# Computed notebook: nanobody variants against FliS

The target is the flagellar secretion chaperone FliS from Heliobacteriaceae.

Target sequence: MATAKPVSTYQTQQVLTRPKEELPLLLYGGAIRFINQSLQAIDKGDKQEAHNSNIRAQDIILELMSTLDMNMEISKSLYSLYEYIQHRLVQGNIAKDKVQLEEARGMLEEMRDTWAEAVKLARKERGVVNE

Starting nanobody sequence, the first parent: QVQLQESGGGLVQAGGSLRLSCAASGTTFRFAVMGWYRQAPGKEREFVATITIGGGATYADSVKGRFTISRDNAKNTVYLQMNSLKPEDTAVYYCAVLRNFLSTSVSSVTYWGQGTQVTVSS

In silico complex, binder last:
């Protein structure tokens, strides 16, 4: 893992200081859990549960997309990543294709970890002078 | 392990065009964020452009409108179309894979290519 360094870009700082900065972490976690449930259902041959769990994950991705301020440059990148994940979930659900669902899960795990580190750095910077 | 191989550099007169390519091989992550950075002689390496696997592109102000980044996900290849080249674009151009999708800084790059020389004569 790369060393944790202070966030230096203006765009990144704006995202991290917005109200509800922890909401994306909760949503990433929820989507990951529903993808795991869908994968387990595929293994059991339970296509209805696989579908239902996948749809719940898709709904979370739509919620993430709805929170973006598209006037910000970083939101364009985030939107494109969420759109790709949504596409993998949709196609993986149609085909019951574990490979596409696992790709979507891996991307969400990386995004969760990146976001968590960015929140930690932003909180440290807000308190650094008065610690 | 990720390997990045750039090609397409060379000598071109000001106002000309070049197209850089970077083929990536390695992990199965499809290289969620890839980009181009450059280093002119005596200067620090600087951001040029990034593109996500979903196609979202970001550019340094100095190249907006002149450079276009694109990618072919099936080939794990990223391209940089450079138009209206200026002598100040002279640099070694490096292909990059980024882990941190929230930052374009050099410290956000996880893997670097070998670099390809671009020289723009006046």
């Amino acid at each position: 893992m790369a060393t944790a360094k202070p966030v230096s870009t203006y765009q990144t700082q704006q995202v991290l200081t917005r109200p509800k900065e922890e909401l994306p972490l909760l949503l990433y976690g929820g989507a990951i859990r529903f993808i795991n449930q869908s994968l387990q259902a595929i293994d059991k041959g339970d296509k209805q549960e696989a579908h239902n769990s996948n749809i719940r994950a898709q709904d979370i991705i739509l919620e993430l997309m709805s929170t973006l301020d598209m006037n910000m440059e970083i939101s364009k990148s985030l939107y494109s990543l969420y759109e790709y994940i949504q596409h993998r979930l949709v196609q993986g659900n149609i085909a019951k294709d574990k490979v596409q669902l696992e790709e979507a899960r891996g991307m969400l795990e990386e995004m969760r970890d990146t976001w968590a580190e960015a929140v930690k750095l932003a909180r440290k910077e807000r308190g650094v002078v008065n610690e | 392990q990720v390997q990045l191989q750039e090609s397409g550099g060379g000598l071109v007169q000001a106002g000309g065009s070049l197209r850089l390519s970077c083929a990536a091989s390695g992990t199965t992550f499809r290289f969620a964020v890839m980009g181009w950075y450059r280093q002119a002689p005596g200067k620090e390496r600087e951001f040029v452009a990034t593109i996500t696997i979903g196609g979202g592109a970001t550019y340094a102000d100095s190249v907006k409108g002149r450079f276009t980044i694109s990618r072919d996900n099936a080939k794990n290849t990223v391209y940089l179309q450079m138009n209206s080249l200026k002598p100040e674009d002279t640099a070694v151009y490096y292909c990059a894979v980024l882990r941190n999708f929230l930052s374009t800084s050099v410290s956000s790059v996880t893997y670097w290519g070998q670099g390809t020389q671009v020289t723009v004569s006046s």

The structures and the outcomes below are all computed, not measured: predicted interface quality, rather than any binding experiment, decides how each variant is described. Residues are numbered sequentially along each chain.

## G56H

The entry for G56H, a mutation in CDR2, lists its predicted effect on binding as favorable. In the parent, binder Gly56 offers only a hydrogen bond from its backbone to target Ser80. In the variant that bond gives way to one between His56 and target Glu73, and the ring lies against target Lys76 and Ser77. Binder Arg99, in CDR3, also gains a backbone hydrogen bond to target Thr114. A likely reason is that histidine brings a polar side chain to a polar, charged patch where glycine has none. G56H is carried forward into the new parent.

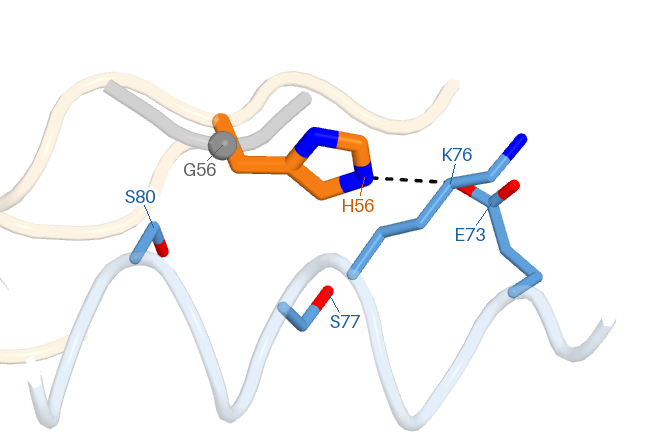
Close-up of G56H with target residues Glu73, Lys76, Ser77 and Ser80; the old side chain is gray, the new one orange and the target blue. Only one of the repeated predictions is pictured each time, with dashes for its possible hydrogen bonds; the description keeps to bonds found in a majority of the models.

## I53L, T58K and F101V

What I53L, T58K and F101V do together, basically, is reduce predicted binding by a large margin. In the parent, Ile53 in CDR2 nestles against target Tyr84 and Met107, Thr58 in CDR2 hydrogen-bonds to target Glu73, and Phe101 in CDR3 fills a pocket made by target Leu78, Leu81, Met111, Thr114 and Trp115. The variant has no reliably predicted placement, so its new contacts cannot be read. Valine is much smaller than phenylalanine and not aromatic, which may leave that pocket underfilled, but the three mutations are not separated here. The parent stays.

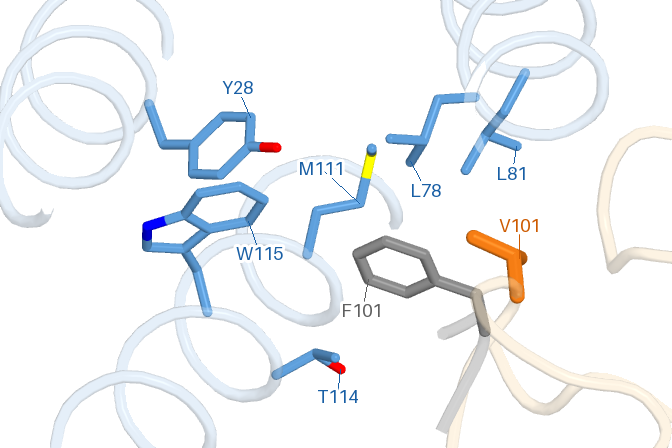
Close-up of F101V with target residues Tyr28, Leu78, Leu81, Met111, Thr114 and Trp115.

## G54S

Following G54S in CDR2, the target is predicted to be bound far worse than by the parent. Gly54 makes only slight contact with target Ser80 and Tyr84, so little seems to be at stake, yet the model loses any dependable placement of the variant. Perhaps there is no room here for even a small side chain. The contacts alone do not prove it. The parent is kept.

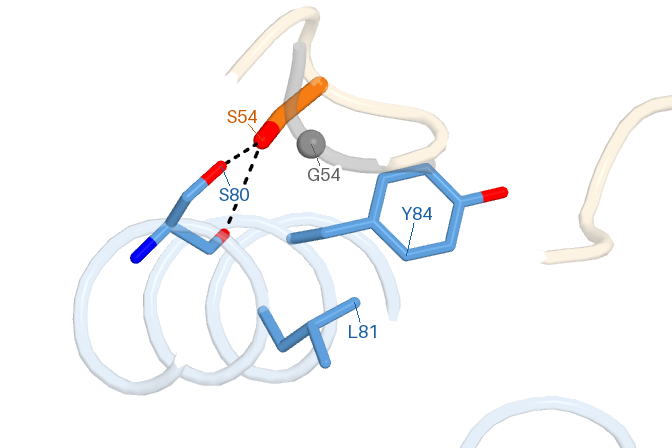
Close-up of G54S with target residues Ser80, Leu81 and Tyr84.

## I53V

The I53V form of the binder is predicted to grip the target far less tightly. This CDR2 mutation stands alone, so the loss belongs to it. Parent Ile53 rests against target Tyr84 and Met107; valine is equally greasy but one carbon smaller, and the variant's pose is not predicted with confidence. The inference is that greasiness is not enough at this position and that the size of isoleucine matters too. The parent does not change.

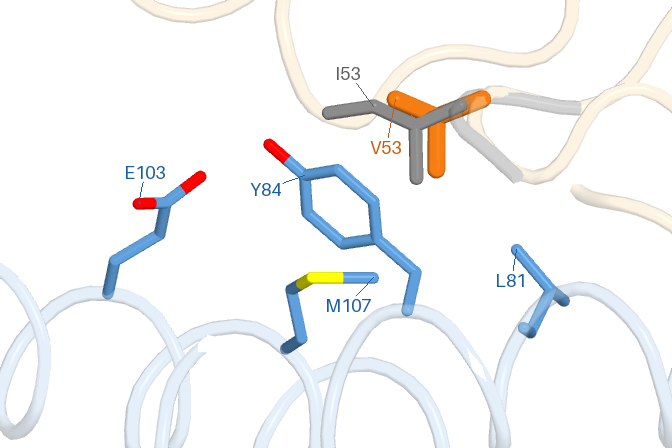
Close-up of I53V with target residues Leu81, Tyr84, Glu103 and Met107.

## T52D

The entry for T52D, in CDR2, lists its predicted effect on binding as strongly unfavorable. Parent Thr52 sits against target Ser77 and Leu81 and hydrogen-bonds to target Ser80. With aspartate the model finds no trustworthy arrangement. A probable cause is the negative charge, which is poorly suited to lying beside greasy Leu81. The parent remains in place.

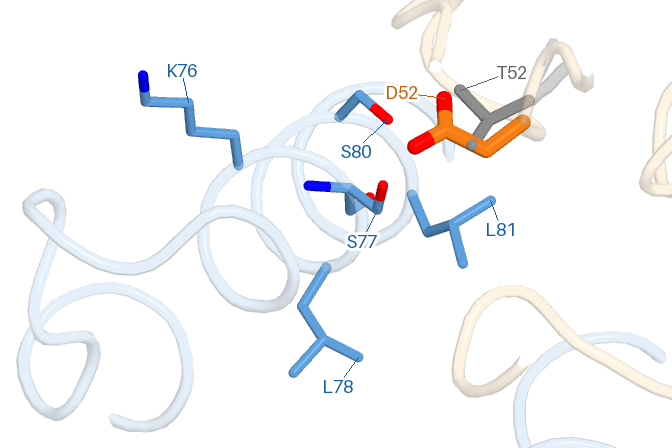
Close-up of T52D, the variant laid onto the earlier design's pose, with target residues Lys76, Ser77, Leu78, Ser80 and Leu81.

## R30F, G54L and F101R

What R30F, G54L and F101R do as a set, basically, is reduce predicted binding severely. In the parent, Arg30 in CDR1 forms a salt bridge with target Glu110, Gly54 lightly touches target Ser80 and Tyr84, and Phe101 occupies its pocket around target Trp115. No firm pose is predicted for the variant. Placing a charged arginine in that largely greasy pocket is a plausible source of trouble, though the lost salt bridge and the bulky leucine may contribute, and the set cannot be untangled. The parent stands.

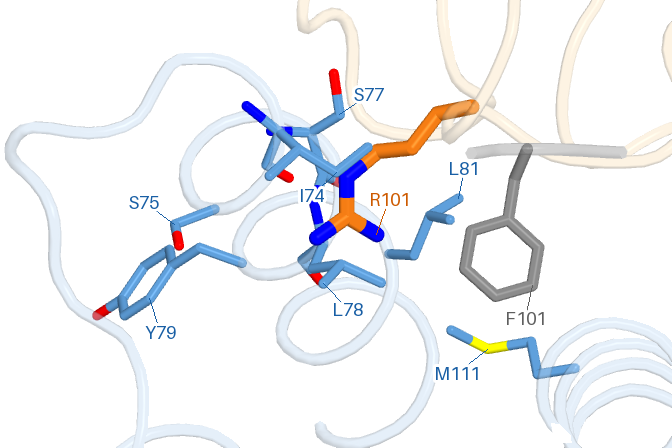
Close-up of F101R, the variant laid onto the earlier design's pose, with target residues Ile74, Ser75, Ser77, Leu78, Tyr79, Leu81 and Met111.

## T52Q and I53F

Following T52Q and I53F, neighbors in CDR2, the target is predicted to be bound far worse than by the parent. Thr52 brings its contacts with target Ser77, Ser80 and Leu81, and Ile53 those with target Tyr84 and Met107. Both replacements are larger than the originals, and the model cannot settle on a pose. Crowding is a reasonable guess, but the pair does not show which mutation is responsible. The parent is retained.

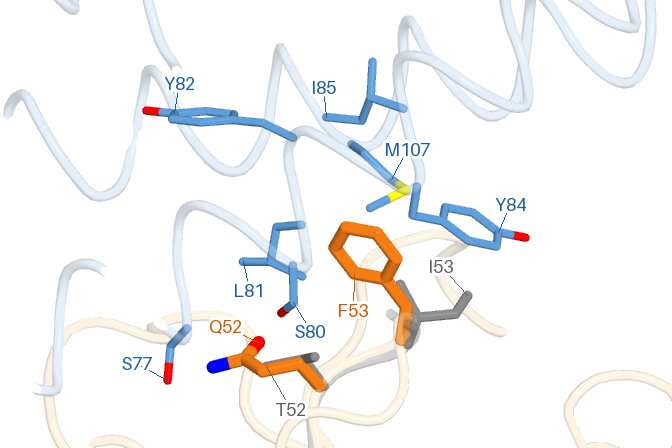
Close-up of I53F and T52Q, the variant laid onto the earlier design's pose, with target residues Ser77, Ser80, Leu81, Tyr82, Tyr84, Ile85 and Met107.

## L98K and F101M

The form of the binder with L98K and F101M, both in CDR3, is predicted to grip the target far less tightly. Leu98 has no steady contact with the target in the parent, whereas Phe101 is buried among target Leu78, Leu81, Met111, Thr114 and Trp115. The variant's placement is too uncertain to interpret. Methionine is greasy but lacks an aromatic ring, which may matter beside Trp115; a share of the loss could equally come from the new lysine. The parent is unchanged.

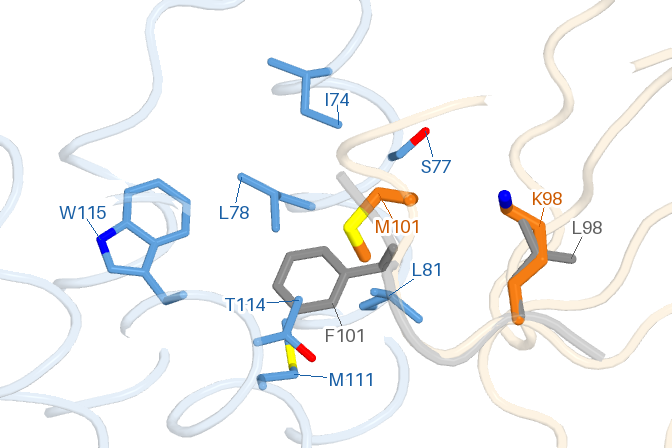
Close-up of F101M and L98K with target residues Ile74, Ser77, Leu78, Leu81, Met111, Thr114 and Trp115.

## H56Q

The entry for H56Q, in CDR2, lists its predicted effect on binding as null. Parent His56 hydrogen-bonds to target Glu73 and lies against target Lys76 and Ser77. Gln56 gives up the bond to Glu73, keeps the other two neighbors and adds contact with target Ser80. One polar side chain seems able to stand in for the other here, the new contact perhaps offsetting the lost bond. With no gain, the parent keeps His56.

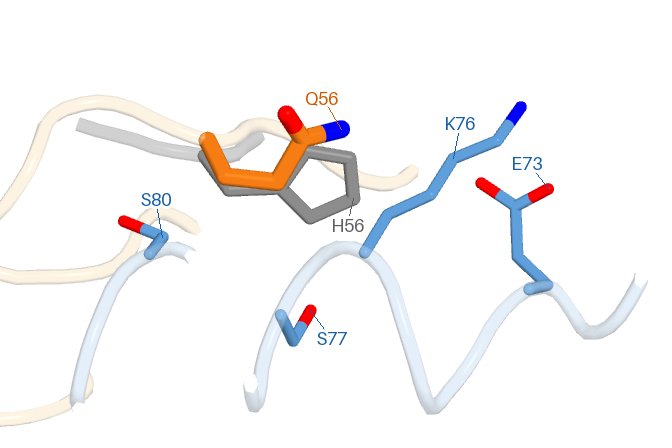
Close-up of H56Q with target residues Glu73, Lys76, Ser77 and Ser80.

## A32I

What A32I does, basically, is boost predicted binding. In the parent, CDR1 residue Ala32 only grazes target Leu81 and Met107. Ile32 rests firmly on both and reaches target Glu110 as well. Nearby, binder Arg30 gains a hydrogen bond to target Tyr84 and a salt bridge with target Glu103, although it also comes close to the like charge of target Arg88. The larger greasy side chain probably helps by covering more of Leu81 and Met107. A32I joins the parent.

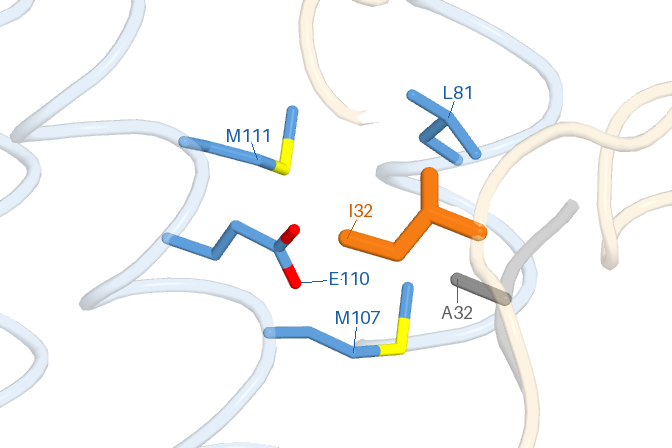
Close-up of A32I with target residues Leu81, Met107, Glu110 and Met111.

## R30S and T110D

Following R30S in CDR1 and T110D in CDR3, the target is predicted to be bound better than by the parent. Ser30 gives up Arg30's contacts with target Tyr84 and Glu103, along with its closeness to target Arg88, and instead hydrogen-bonds to target Glu110 through both backbone and side chain. Residue 110 of the binder has no steady target contact before or after. Elsewhere, Arg99 loses its salt bridge with target Glu110 and its backbone bond to target Thr114, and Leu102 leaves target Thr12. With so much lost, the contacts do not clearly explain the gain; relief from the like charge of Arg88 may be part of it. Both mutations are carried forward, with the credit unassigned.

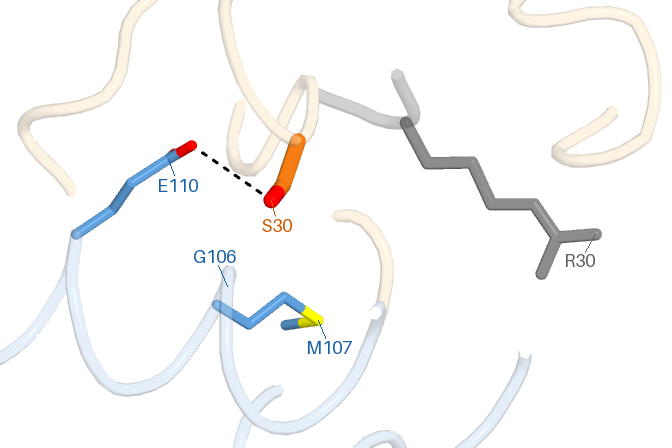
Close-up of R30S, the old binder laid onto the new pose, with target residues Gly106, Met107 and Glu110.

## F31L, T52V and L98S

The form of the binder with F31L, T52V and L98S is predicted to grip the target more tightly. Binder residues 31, in CDR1, and 98, in CDR3, make no steady target contact in either version. In CDR2, Val52 keeps Thr52's contact with target Leu81 but drops the hydrogen bond to target Ser80. Meanwhile the backbones of Gly54, Gly55 and His56 all gain hydrogen bonds to Ser80, while Ile32 lets go of target Met107 and Glu110. The new backbone bonds may outweigh the losses, but nothing isolates which mutation brings them. All three enter the parent.

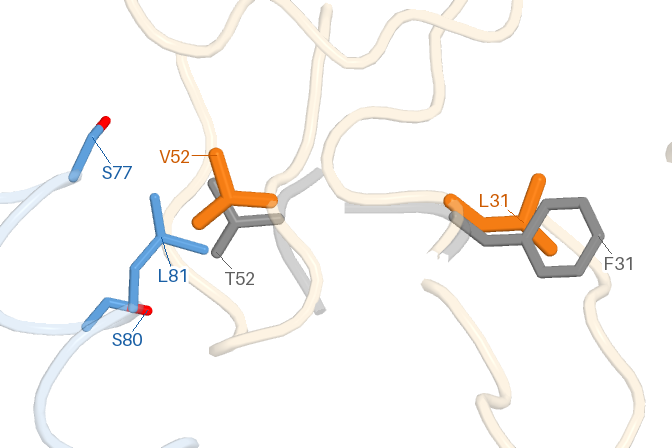
Close-up of T52V and F31L with target residues Ser77, Ser80 and Leu81.

## G54A

The entry for G54A, in CDR2, lists its predicted effect on binding as strongly unfavorable. Parent Gly54, Gly55 and His56 each make a backbone hydrogen bond to target Ser80, and all three disappear. Ala54 instead lies against target Ser80, Leu81 and Tyr84. The added methyl group, small as it is, probably takes up space the loop needs to stay close to Ser80. The parent keeps Gly54.

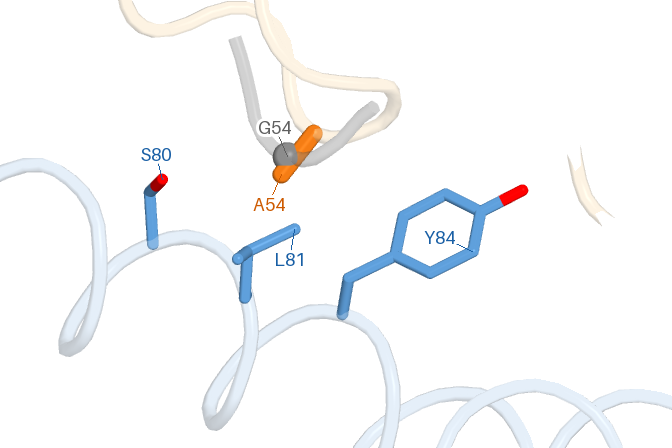
Close-up of G54A with target residues Ser80, Leu81 and Tyr84.

## N100D and S105N

What N100D and S105N, both in CDR3, do together, basically, is reduce predicted binding heavily. Parent Asn100 sits against target Thr114, while Ser105 has no steady target contact. The variant receives no secure pose. N100D adds a negative charge at the interface, which may be unwelcome, but one modest contact hardly accounts for so large a drop, and S105N may share the blame. The parent holds.

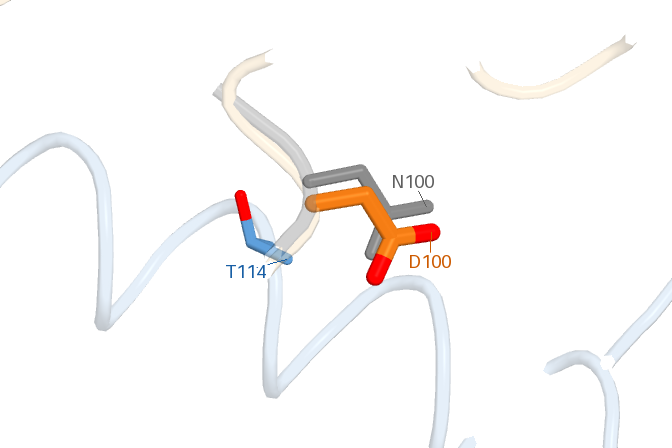
Close-up of N100D, the variant laid onto the earlier design's pose, with target residue Thr114.

## F29T and F101M

Following F29T in CDR1 and F101M in CDR3, the target is predicted to be bound worse than by the parent. Phe29 has only a glancing contact with target Glu110, and Thr29 has none. Met101 stays beside target Leu78, Leu81 and Met111 and adds Ser77, but loses Thr114 and Trp115. Ser30 also loses both hydrogen bonds to Glu110, and Ile32 trades target Leu81 for Met107. Losing the aromatic ring beside Trp115 is a likely contributor, though F29T is not ruled out. The parent is kept.

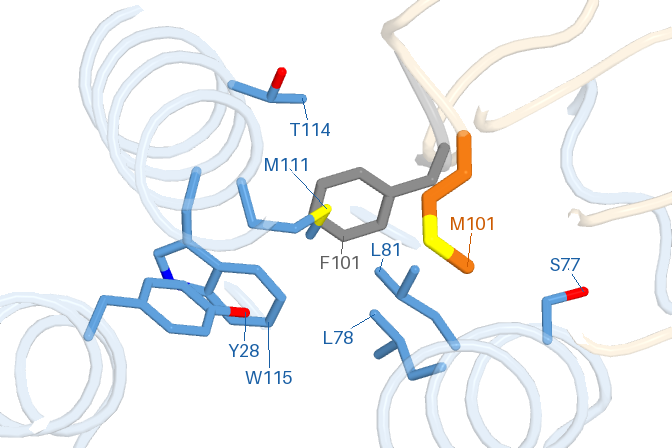
Close-up of F101M with target residues Tyr28, Ser77, Leu78, Leu81, Met111, Thr114 and Trp115.

## The best design

The best design is the parent that came out of F31L, T52V and L98S. It also carries G56H, A32I, R30S and T110D, and it is predicted to bind far better than the starting nanobody.

Final nanobody sequence: QVQLQESGGGLVQAGGSLRLSCAASGTTFSLIVMGWYRQAPGKEREFVATIVIGGHATYADSVKGRFTISRDNAKNTVYLQMNSLKPEDTAVYYCAVSRNFLSTSVSSVDYWGQGTQVTVSS

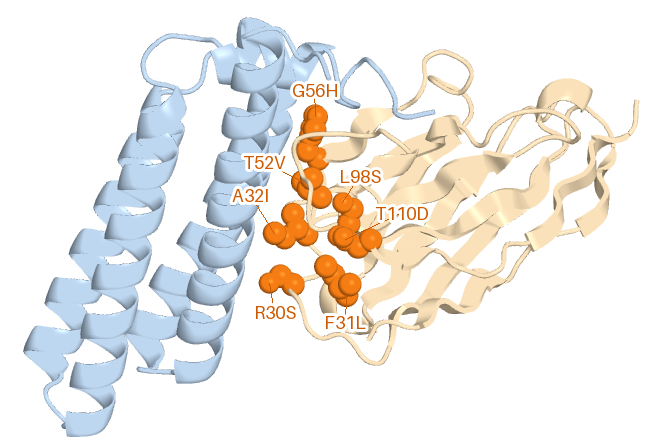
The whole final complex, with the target pale blue, the binder pale orange and the side chains that differ from the start shown as orange spheres.

## What this target wants from a binder

The predictions favor a large aromatic side chain at binder position 101, set among target Leu78, Leu81, Met111, Thr114 and Trp115. Valine, arginine and methionine all appear in weaker variants there, though always alongside other mutations. At position 53, facing target Tyr84 and Met107, they favor isoleucine: valine alone is heavily penalized, and leucine and phenylalanine fare no better in combinations.

Position 54 is best left as glycine. Serine and alanine each fail alone, and leucine fails within a set, so any side chain there looks risky where the loop meets target Ser80. Position 52, beside target Leu81, accepts threonine or, in the best design, valine; aspartate is strongly disfavored, and glutamine is doubtful.

Around the edge, a polar side chain suits position 56, near target Glu73, Lys76 and Ser77, with histidine and glutamine predicted to be equivalent. A mid-sized greasy residue such as isoleucine suits position 32, against target Leu81. Serine at position 30 can hydrogen-bond to target Glu110, but its benefit is tested only together with T110D. Above all, the predictions advise against placing charge in the greasy center or adding bulk to the tight CDR2 turn.